The target is a DUF721 domain-containing protein with this sequence: MTVSAGDEPIELADALERVLGSLGAPPADLLSTVFHRWEEVVGADVARHCRPAAVEGDRLVIVASDSMWASEVRWLAEQVLERVNELSSTDRLTSIAVRVRPVAD

The starting design is a 92-residue minibinder: SNVEKYSLKELEEAADLAMRKARRIIDKHGVPESVFPLLEKLLKEGTPEARDAVYDAAEALGDKEAASKLFVVGSQIFELGKALKEKKALLQ

Co-folded model of the target and the binder:
Amino acid sequence: MTVSAGDEPIELADALERVLGSLGAPPADLLSTVFHRWEEVVGADVARHCRPAAVEGDRLVIVASDSMWASEVRWLAEQVLERVNELSSTDRLTSIAVRVRPVAD
Amino acid sequence: SNVEKYSLKELEEAADLAMRKARRIIDKHGVPESVFPLLEKLLKEGTPEARDAVYDAAEALGDKEAASKLFVVGSQIFELGKALKEKKALLQ
């Protein structure tokens, strides 16, 4: 008869997502796209120097290894946002924030 | 945040759902049991530091599917931890 979806019963997933959505949390598919498919979003070169740090509401937080890569990602912001929204079939992301975290020598 | 719309009990029930989701991920993917206390701490503290500890542990797994699921449920637990802390502050 009824079949569970993935790791949890469908009713549990729906209830949790409803509360999270009301609190303004990002949808699960969006989070999955950002954290699991990052190289598909930004390409191999950018992915080697930048990583996703968080999704906070409708803002994607990205950490870059230096200011040059931070500038590159900021330049590409519209493309990054469009790609994430496309891959996750959402339109929730509207902005990015880029932080520089130097890699220790 | 719309924590005013929910009672403390309702938020605690949502947190329980998220923690049960996390347990299923850990069990299904053979994730080390040491990850679960990090998720508990994240729910209790609701801080970016506790979130980042979960993310670091997930990234270290080497299993991209498990890591992705932990990033997602970790983000959800982070939001609930923040909501619970905020609700408790409003009730004082």
């Amino acid at each position: 008869m009824t079949v569970s979806a993935g790791d949890e019963p469908i009713e549990l997933a729906d209830a949790l997502e409803r509360v999270l959505g009301s609190l303004g949390a990002p949808p699960a598919d969006l989070l999955s796209t950002v954290f699991h498919r990052w190289e598909e979003v930004v390409g191999a070169d950018v992915a080697r120097h930048c990583r996703p740090a968080a999704v906070e509401g409708d803002r994607l937080v990205i950490v870059a290894s230096d200011s040059m890569w931070a500038s590159e990602v900021r330049w590409l912001a519209e493309q990054v946002l469009e790609r994430v929204n496309e891959l996750s079939s959402t339109d929730r992301l509207t902005s990015i924030a880029v932080r520089v975290r130097p890699v220790a020598d | 945040s719309n924590v005013e719309k929910y009672s403390l009990k309702e938020l605690e029930e949502a947190a329980d759902l998220a923690m049960r989701k996390a347990r299923r991920i850990i069990d299904k993917h053979g994730v080390p049991e040491s990850v679960f206390p990090l998720l508990e701490k994240l729910l209790k503290e609701g801080t970016p530091e506790a979130r980042d500890a979960v993310y670091d542990a997930a990234e270290a797994l080497g299993d991209k599917e498990a890591a992705s699921k932990l990033f997602v449920v970790g983000s959800q637990i982070f939001e609930l931890g923040k909501a619970l802390k905020e609700k408790k502050a409003l009730l004082q």

The site runs from a hydrophobic helical stripe on the target (L12, L16, V19, L20 and L23), past a second helical patch around L31 and F35, to a set of strands. There, the target's small P52, A53 and A54 sit near charged R51, E56, R99 and R101.

Every structure and binding outcome here comes from computation rather than experiment. Each variant is built on, and compared with, the best design so far: the current lead.

## Variant 1: L17Y and S75V

When L17Y and S75V are modeled, the complex is destabilized. On binder helix 1, tyrosine keeps leucine's contacts with target L12 and L16 and adds E8 and A13. On helix 4, V75 reaches target F35 as well as L31. However, binder Y6 and A18 lose packing on the stripe, which may outweigh those gains. The starting design remains the current lead.

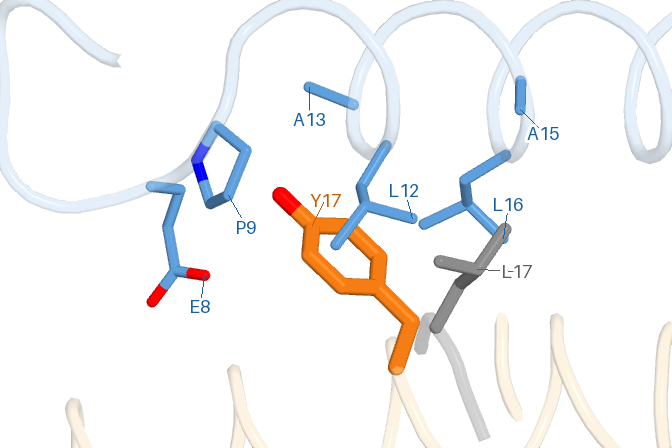
L17Y, with the old side chain in gray, the new one in orange, and target residues including E8, L12, A13 and L16 in blue. Each close-up shows one of several predicted models, with close polar atoms joined by dashes; some don't hold up in repeat predictions, and the text doesn't count them.

## Variant 2: E59F and F71W

Predicted binding after E59F and F71W is better than that of the current lead. On binder helix 3, E59 has no stable partner, whereas phenylalanine lies against target F35, R51 and P52. On helix 4, F71 meets only target F35. Tryptophan also covers L31, P52, A53 and A54, and hydrogen bonds to the L31 backbone.

Nearby, binder D56 gains a salt bridge to target R51. Together the rings probably bury more of the surface between the target's helix and strands. Both replacements carry forward.

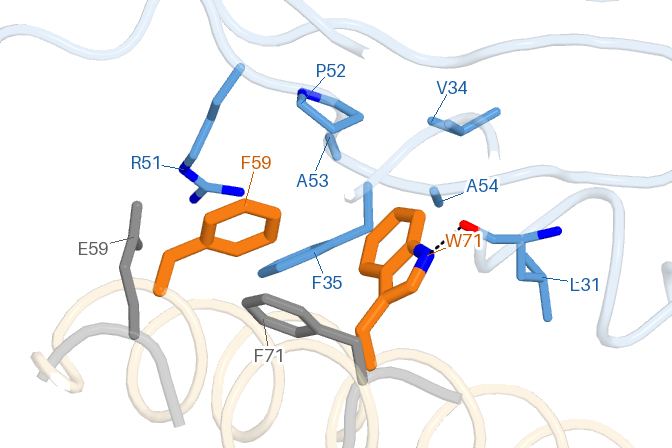
F71W and E59F beside target L31, F35 and R51 through A54.

## Variant 3: N2R and V3Y

The N2R and V3Y variant's predicted grip is looser than before. In the binder's N-terminal loop, position 2 shifts its hydrogen bond from the backbone of target S22 to that of L23, and both new side chains rest on L23. The cost may lie farther away, where binder W71 loses its hydrogen bond and S75 loses touch with target L31.

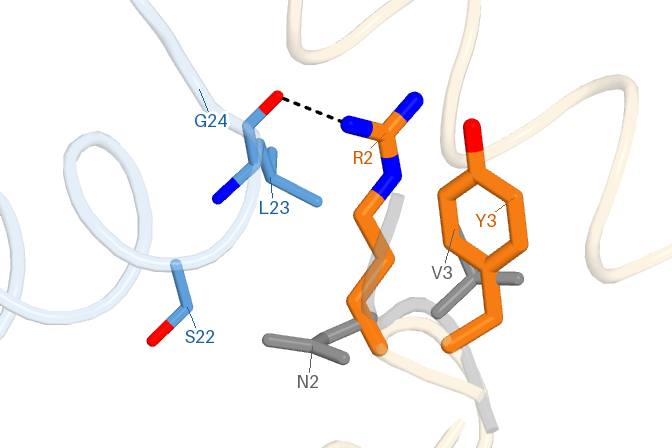
N2R and V3Y near target S22, L23 and G24.

## Variant 4: Y6V and R24K

The Y6V and R24K variant brings no predicted gain or loss. In the binder's loop, Y6 sits against target V19 and S22 and hydrogen bonds to the latter, while valine only grazes them. On helix 1, lysine gives up arginine's salt bridge to target E8. New packing by binder N2 and L11 against target L23 may compensate. A tie leaves the current lead in place.

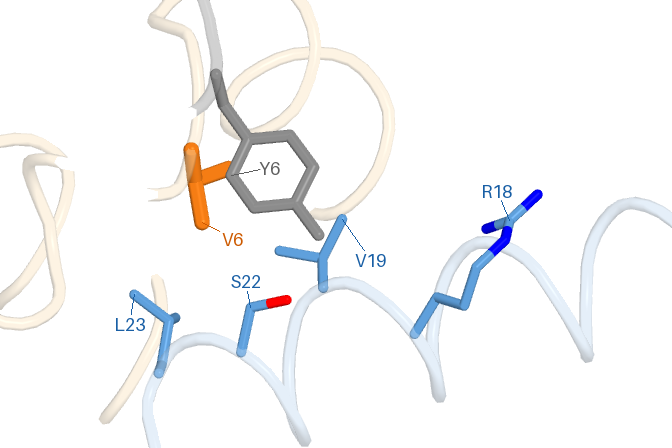
Y6V alongside target V19, S22 and L23.

## Variant 5: W71L and S75N

The prediction flags W71L with S75N as probably far looser than the current lead. Binder L71 retains only target F35, giving up the strand contacts and the hydrogen bond to L31. Binder R24 and D56 also lose salt bridges. N75 still meets target L31, but sets a polar amide against a greasy side chain. Leucine plausibly underfills this patch, though either replacement could contribute.

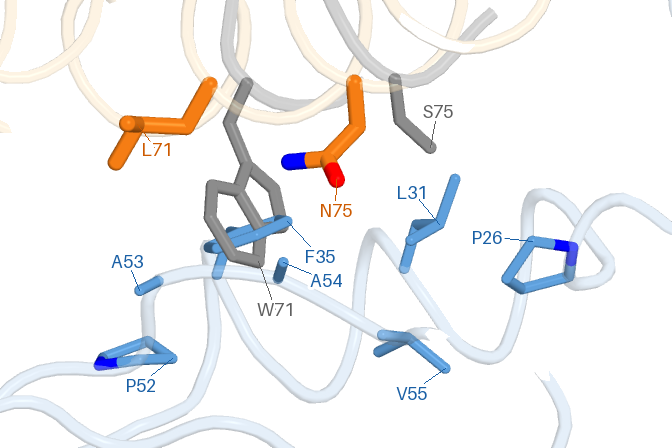
W71L and S75N with target L31, F35, P52, A53 and A54.

## Variant 6: A14K and R24I

With A14K and R24I, the modeled binder appears to hold the target just as tightly. On helix 1, lysine extends alanine's contact with target V19 to A15 and L16, while isoleucine abandons target E8. The effects may cancel, or both may be small. As in variant 4, the design tolerates losing the R24 salt bridge.

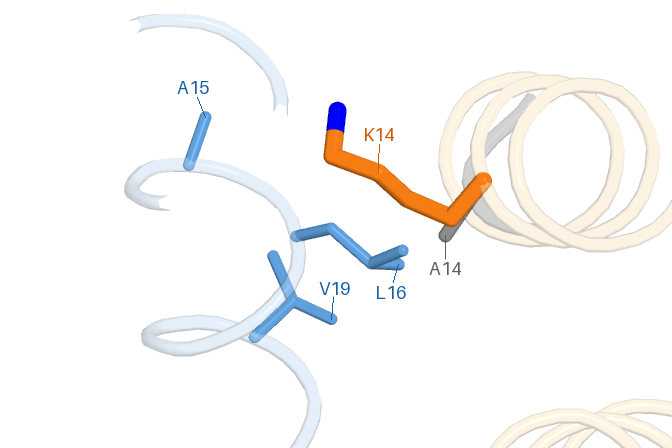
A14K next to target A15, L16 and V19.

## Variant 7: Y6V and D52E

Modeling Y6V with D52E gives a more stable complex. Binder V6 trades tyrosine's contacts for packing against target L23. On helix 3, D52 only brushes target R99, but glutamate, a methylene longer, forms salt bridges with R99 and R101.

Since Y6V is also part of the tie in variant 4, that extra reach is the likelier explanation, although neither replacement is tested alone. Both join the current lead.

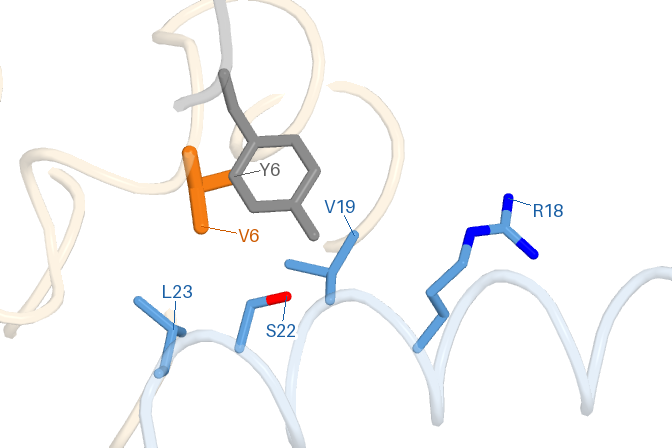
Y6V with target R18, V19, S22 and L23.

## Variant 8: A18V and W71M

After A18V and W71M, computed binding is worse than the current lead's. On binder helix 1, valine contacts target L16 just as alanine does. Methionine, however, keeps only target F35 from tryptophan's broad footprint, and binder F59 comes away from F35 and P52. A flexible chain seems a poor substitute for a flat ring, perhaps partly because the ring helps seat F59.

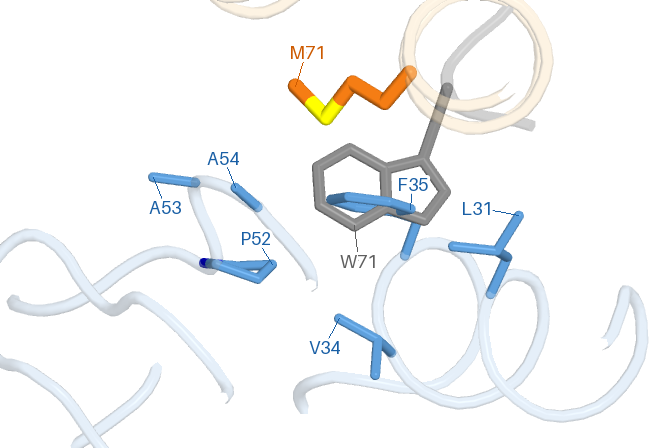
W71M among target L31, F35, P52, A53 and A54.

## Variant 9: F59E and W71F

The F59E and W71F variant has a looser predicted hold on the target. Both positions return to their starting residues. Binder E59 makes a salt bridge with target R51 but leaves F35 and P52, and binder F71 touches only F35. Binder D56 also loses its bridges to target R51 and R101. The new charge pair apparently cannot repay these losses.

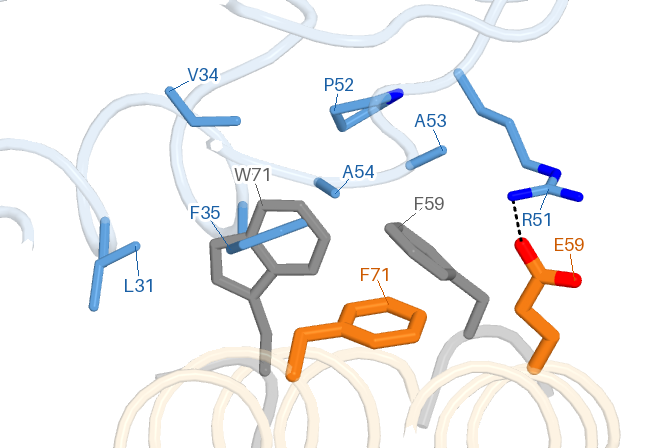
W71F and F59E near target L31, F35, R51 and P52.

## Variant 10: A18V and F59W

For A18V with F59W, the prediction is a draw. Binder V18 still meets target L16, and W59 covers the same target residues as phenylalanine: F35, R51 and P52. The larger ring finds no new partner, suggesting that phenylalanine is already big enough.

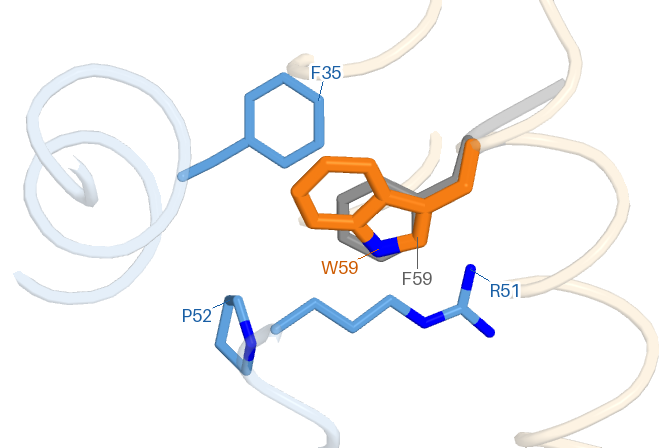
F59W beside target F35, R51 and P52.

## Variant 11: D56E and W71L

D56E with W71L is computed to be probably looser than the current lead. Leucine again shrinks the footprint of binder position 71 to target F35, and binder F59 loses packing. On helix 3, D56E keeps the charge but forfeits the salt bridges to target R51 and R101. Both losses may matter, and a longer acid does not automatically reach its partners better.

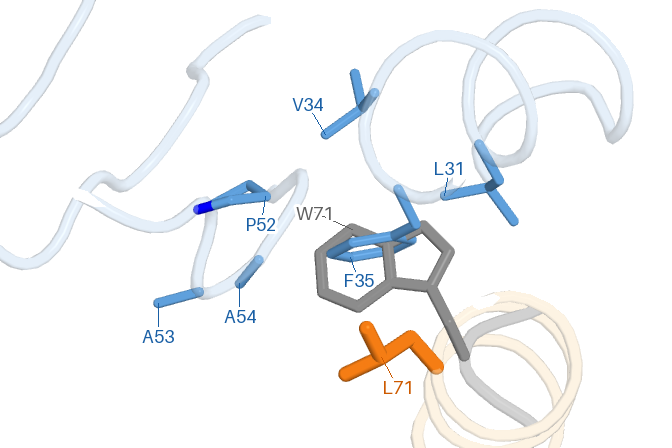
W71L with target L31, F35 and P52 through A54.

## Variant 12: E52Y and E65D

With E52Y and E65D, the binder is predicted to bind less tightly. Tyrosine still leans on target R101, but being neutral it cannot keep the salt bridges to R99 and R101. On binder helix 4, E65D removes only a glancing contact with target H36, so the missing charge at 52 is the more plausible cause.

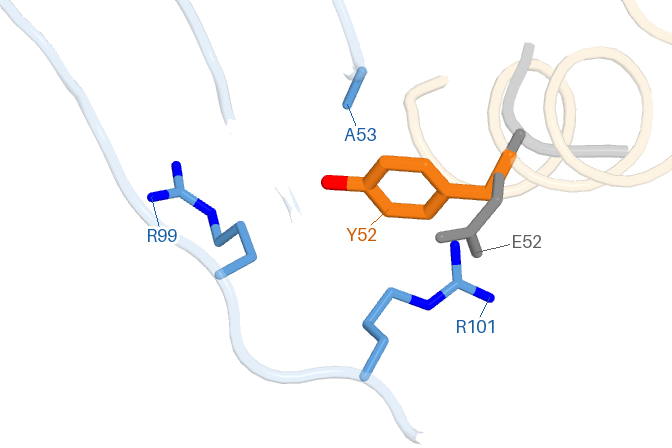
E52Y near target A53, R99 and R101.

## Variant 13: N2V and K64N

When N2V and K64N are modeled, the complex is about as stable as before. Binder V2 stays against target L23 without asparagine's hydrogen bond. On helix 4, K64 rests on target F35, whereas asparagine only skims F35 and H36. Neither original interaction looks essential.

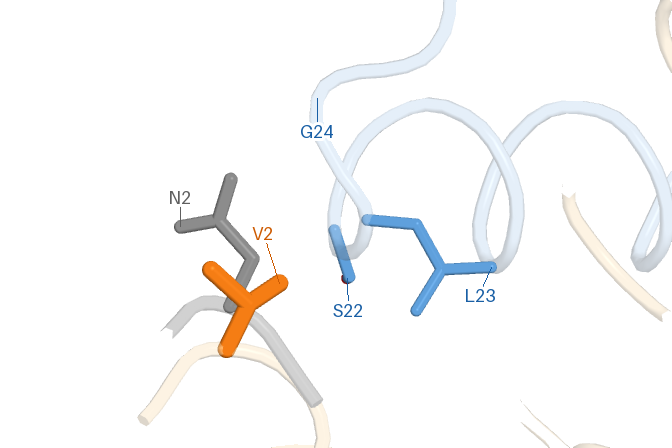
N2V alongside target S22, L23 and G24.

## Variant 14: K21H and W71F

Expected binding after K21H and W71F is on par with the current lead. On binder helix 1, histidine drops lysine's contact with target E8. F71 loses tryptophan's hydrogen bond and its reach to target A53 and A54, but holds L31, F35 and P52.

In variant 9, with glutamate at binder position 59, the same F71 touches only F35. Phenylalanine may therefore suffice at 71 when 59 is also aromatic.

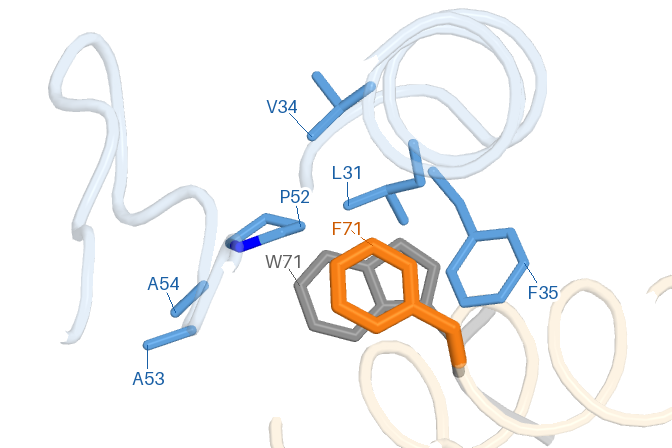
W71F among target L31, F35, P52, A53 and A54.

## Variant 15: E52K and V72F

The E52K and V72F variant's modeled grip is far looser than before. Lysine removes the bridges to target R99 and R101 and puts a positive charge close to R101. On binder helix 4, F72 keeps valine's contacts with target A28 and L31 but loses S32, while binder S75 parts from L31. Charge repulsion is a likely contributor, and the bulky ring may add to the damage.

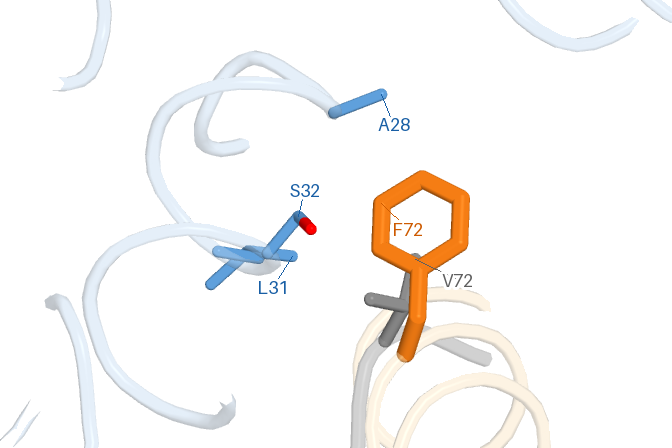
V72F next to target A28, L31 and S32.

## Variant 16: E10P and I25L

The E10P and I25L variant neither gains nor loses in predicted binding. Both positions lie on binder helix 1. Before and after, residue 10 only grazes target V19, and residue 25 has no lasting target contact. Proline can disrupt a helix, but may be tolerated this near its start.

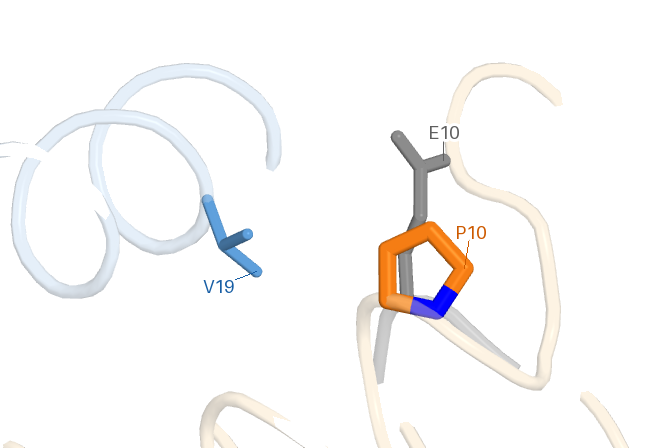
E10P near target V19.

## Variant 17: F59Y and L80F

The computation marks F59Y with L80F as probably indistinguishable from the current lead. Binder Y59 stays against target F35 and R51 and hydrogen bonds to the P52 backbone. On helix 4, F80 spreads beyond leucine's partner, target L20, to L16, V19 and L23, while binder A18 loses L16. The contacts do not clearly explain why this wider coverage brings no benefit.

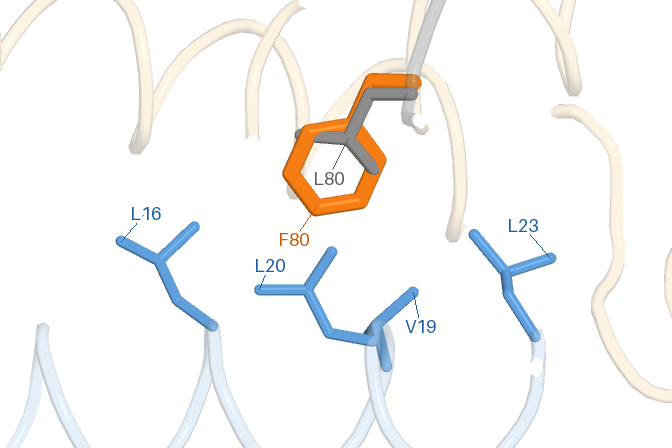
L80F beside target L16, V19, L20 and L23.

## Variant 18: R51E and F59E

With R51E and F59E, the modeled binder appears to bind far less tightly. Reversing the charge of the binder's own R51, on helix 3, removes its salt bridge to target E56. Binder E59 gives up the aromatic packing and scarcely reaches target F35 and R51. Binder E52 also loses its bridge to target R99. Losing charge pairs and hydrophobic cover together probably explains the large drop.

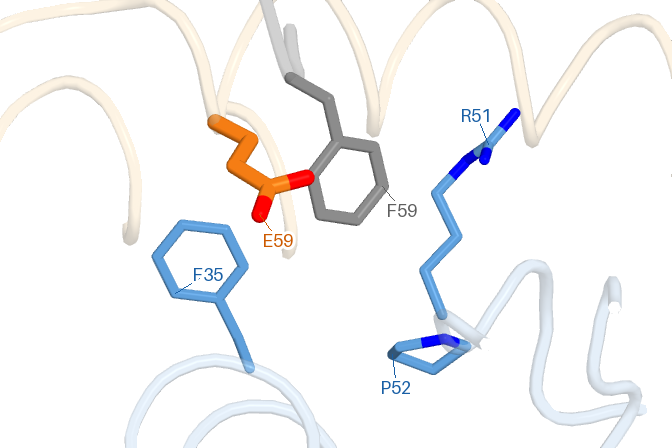
F59E with target F35, R51 and P52.

## Variant 19: L17I and Y55V

When L17I and Y55V are modeled, the complex is stabilized. Isoleucine keeps leucine's partners, target L12 and L16. On binder helix 3, Y55 lies against target A53 and A54, whereas valine only brushes P52 and A53. Elsewhere, binder V6 shifts from target L23 to V19. These contacts do not explain the gain, and neither replacement can be credited alone. Both are kept.

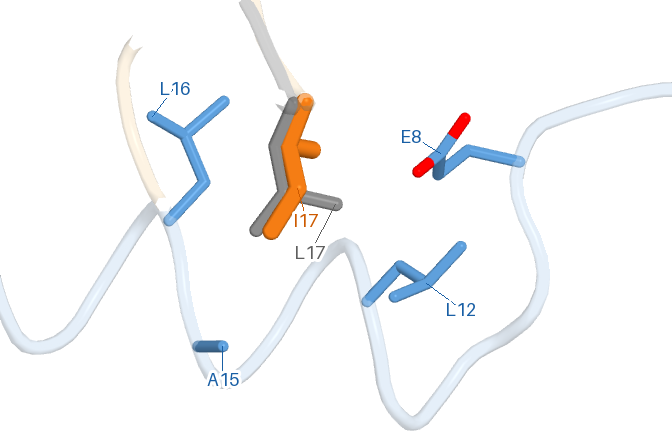
L17I alongside target E8, L12, A15 and L16.

## What this target wants from a binder

The best design overall is variant 19: SNVEKVSLKELEEAADIAMRKARRIIDKHGVPESVFPLLEKLLKEGTPEAREAVVDAAFALGDKEAASKLWVVGSQIFELGKALKEKKALLQ

It carries Y6V, L17I, D52E, Y55V, E59F and F71W. Its predicted binding is far better than the starting design's, and its interface is modeled with confidence.

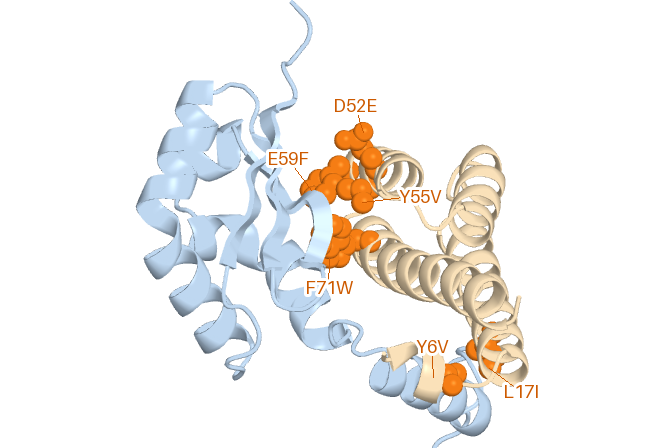
The whole final complex, with the target in pale blue, the binder in pale orange, and side chains that differ from the start as orange spheres.

The predictions favor aromatic rings at binder positions 59 and 71, covering target L31, F35 and the strand around P52. Phenylalanine, tryptophan and tyrosine all serve at 59. Tryptophan reaches farthest at 71, although phenylalanine appears adequate alongside F59.

They also favor complementary charges on binder helix 3: E52 facing target R99 and R101, D56 facing target R51 and R101, and the binder's R51 facing target E56. Along the target's helical stripe, modest hydrophobic side chains suffice, as at binder V6, L11, A14, I17, A18, L80 and A83. The contacts of binder N2, K21, R24 and K64 look dispensable.

Because the replacements come in pairs, the warnings are inferences. The predictions argue most clearly against leucine or methionine at binder position 71, glutamate at 59, and giving up the acid at 52. Extra bulk is no reliable remedy, and variants that reverse the charge at binder position 51 or 52 are among those predicted to bind worst.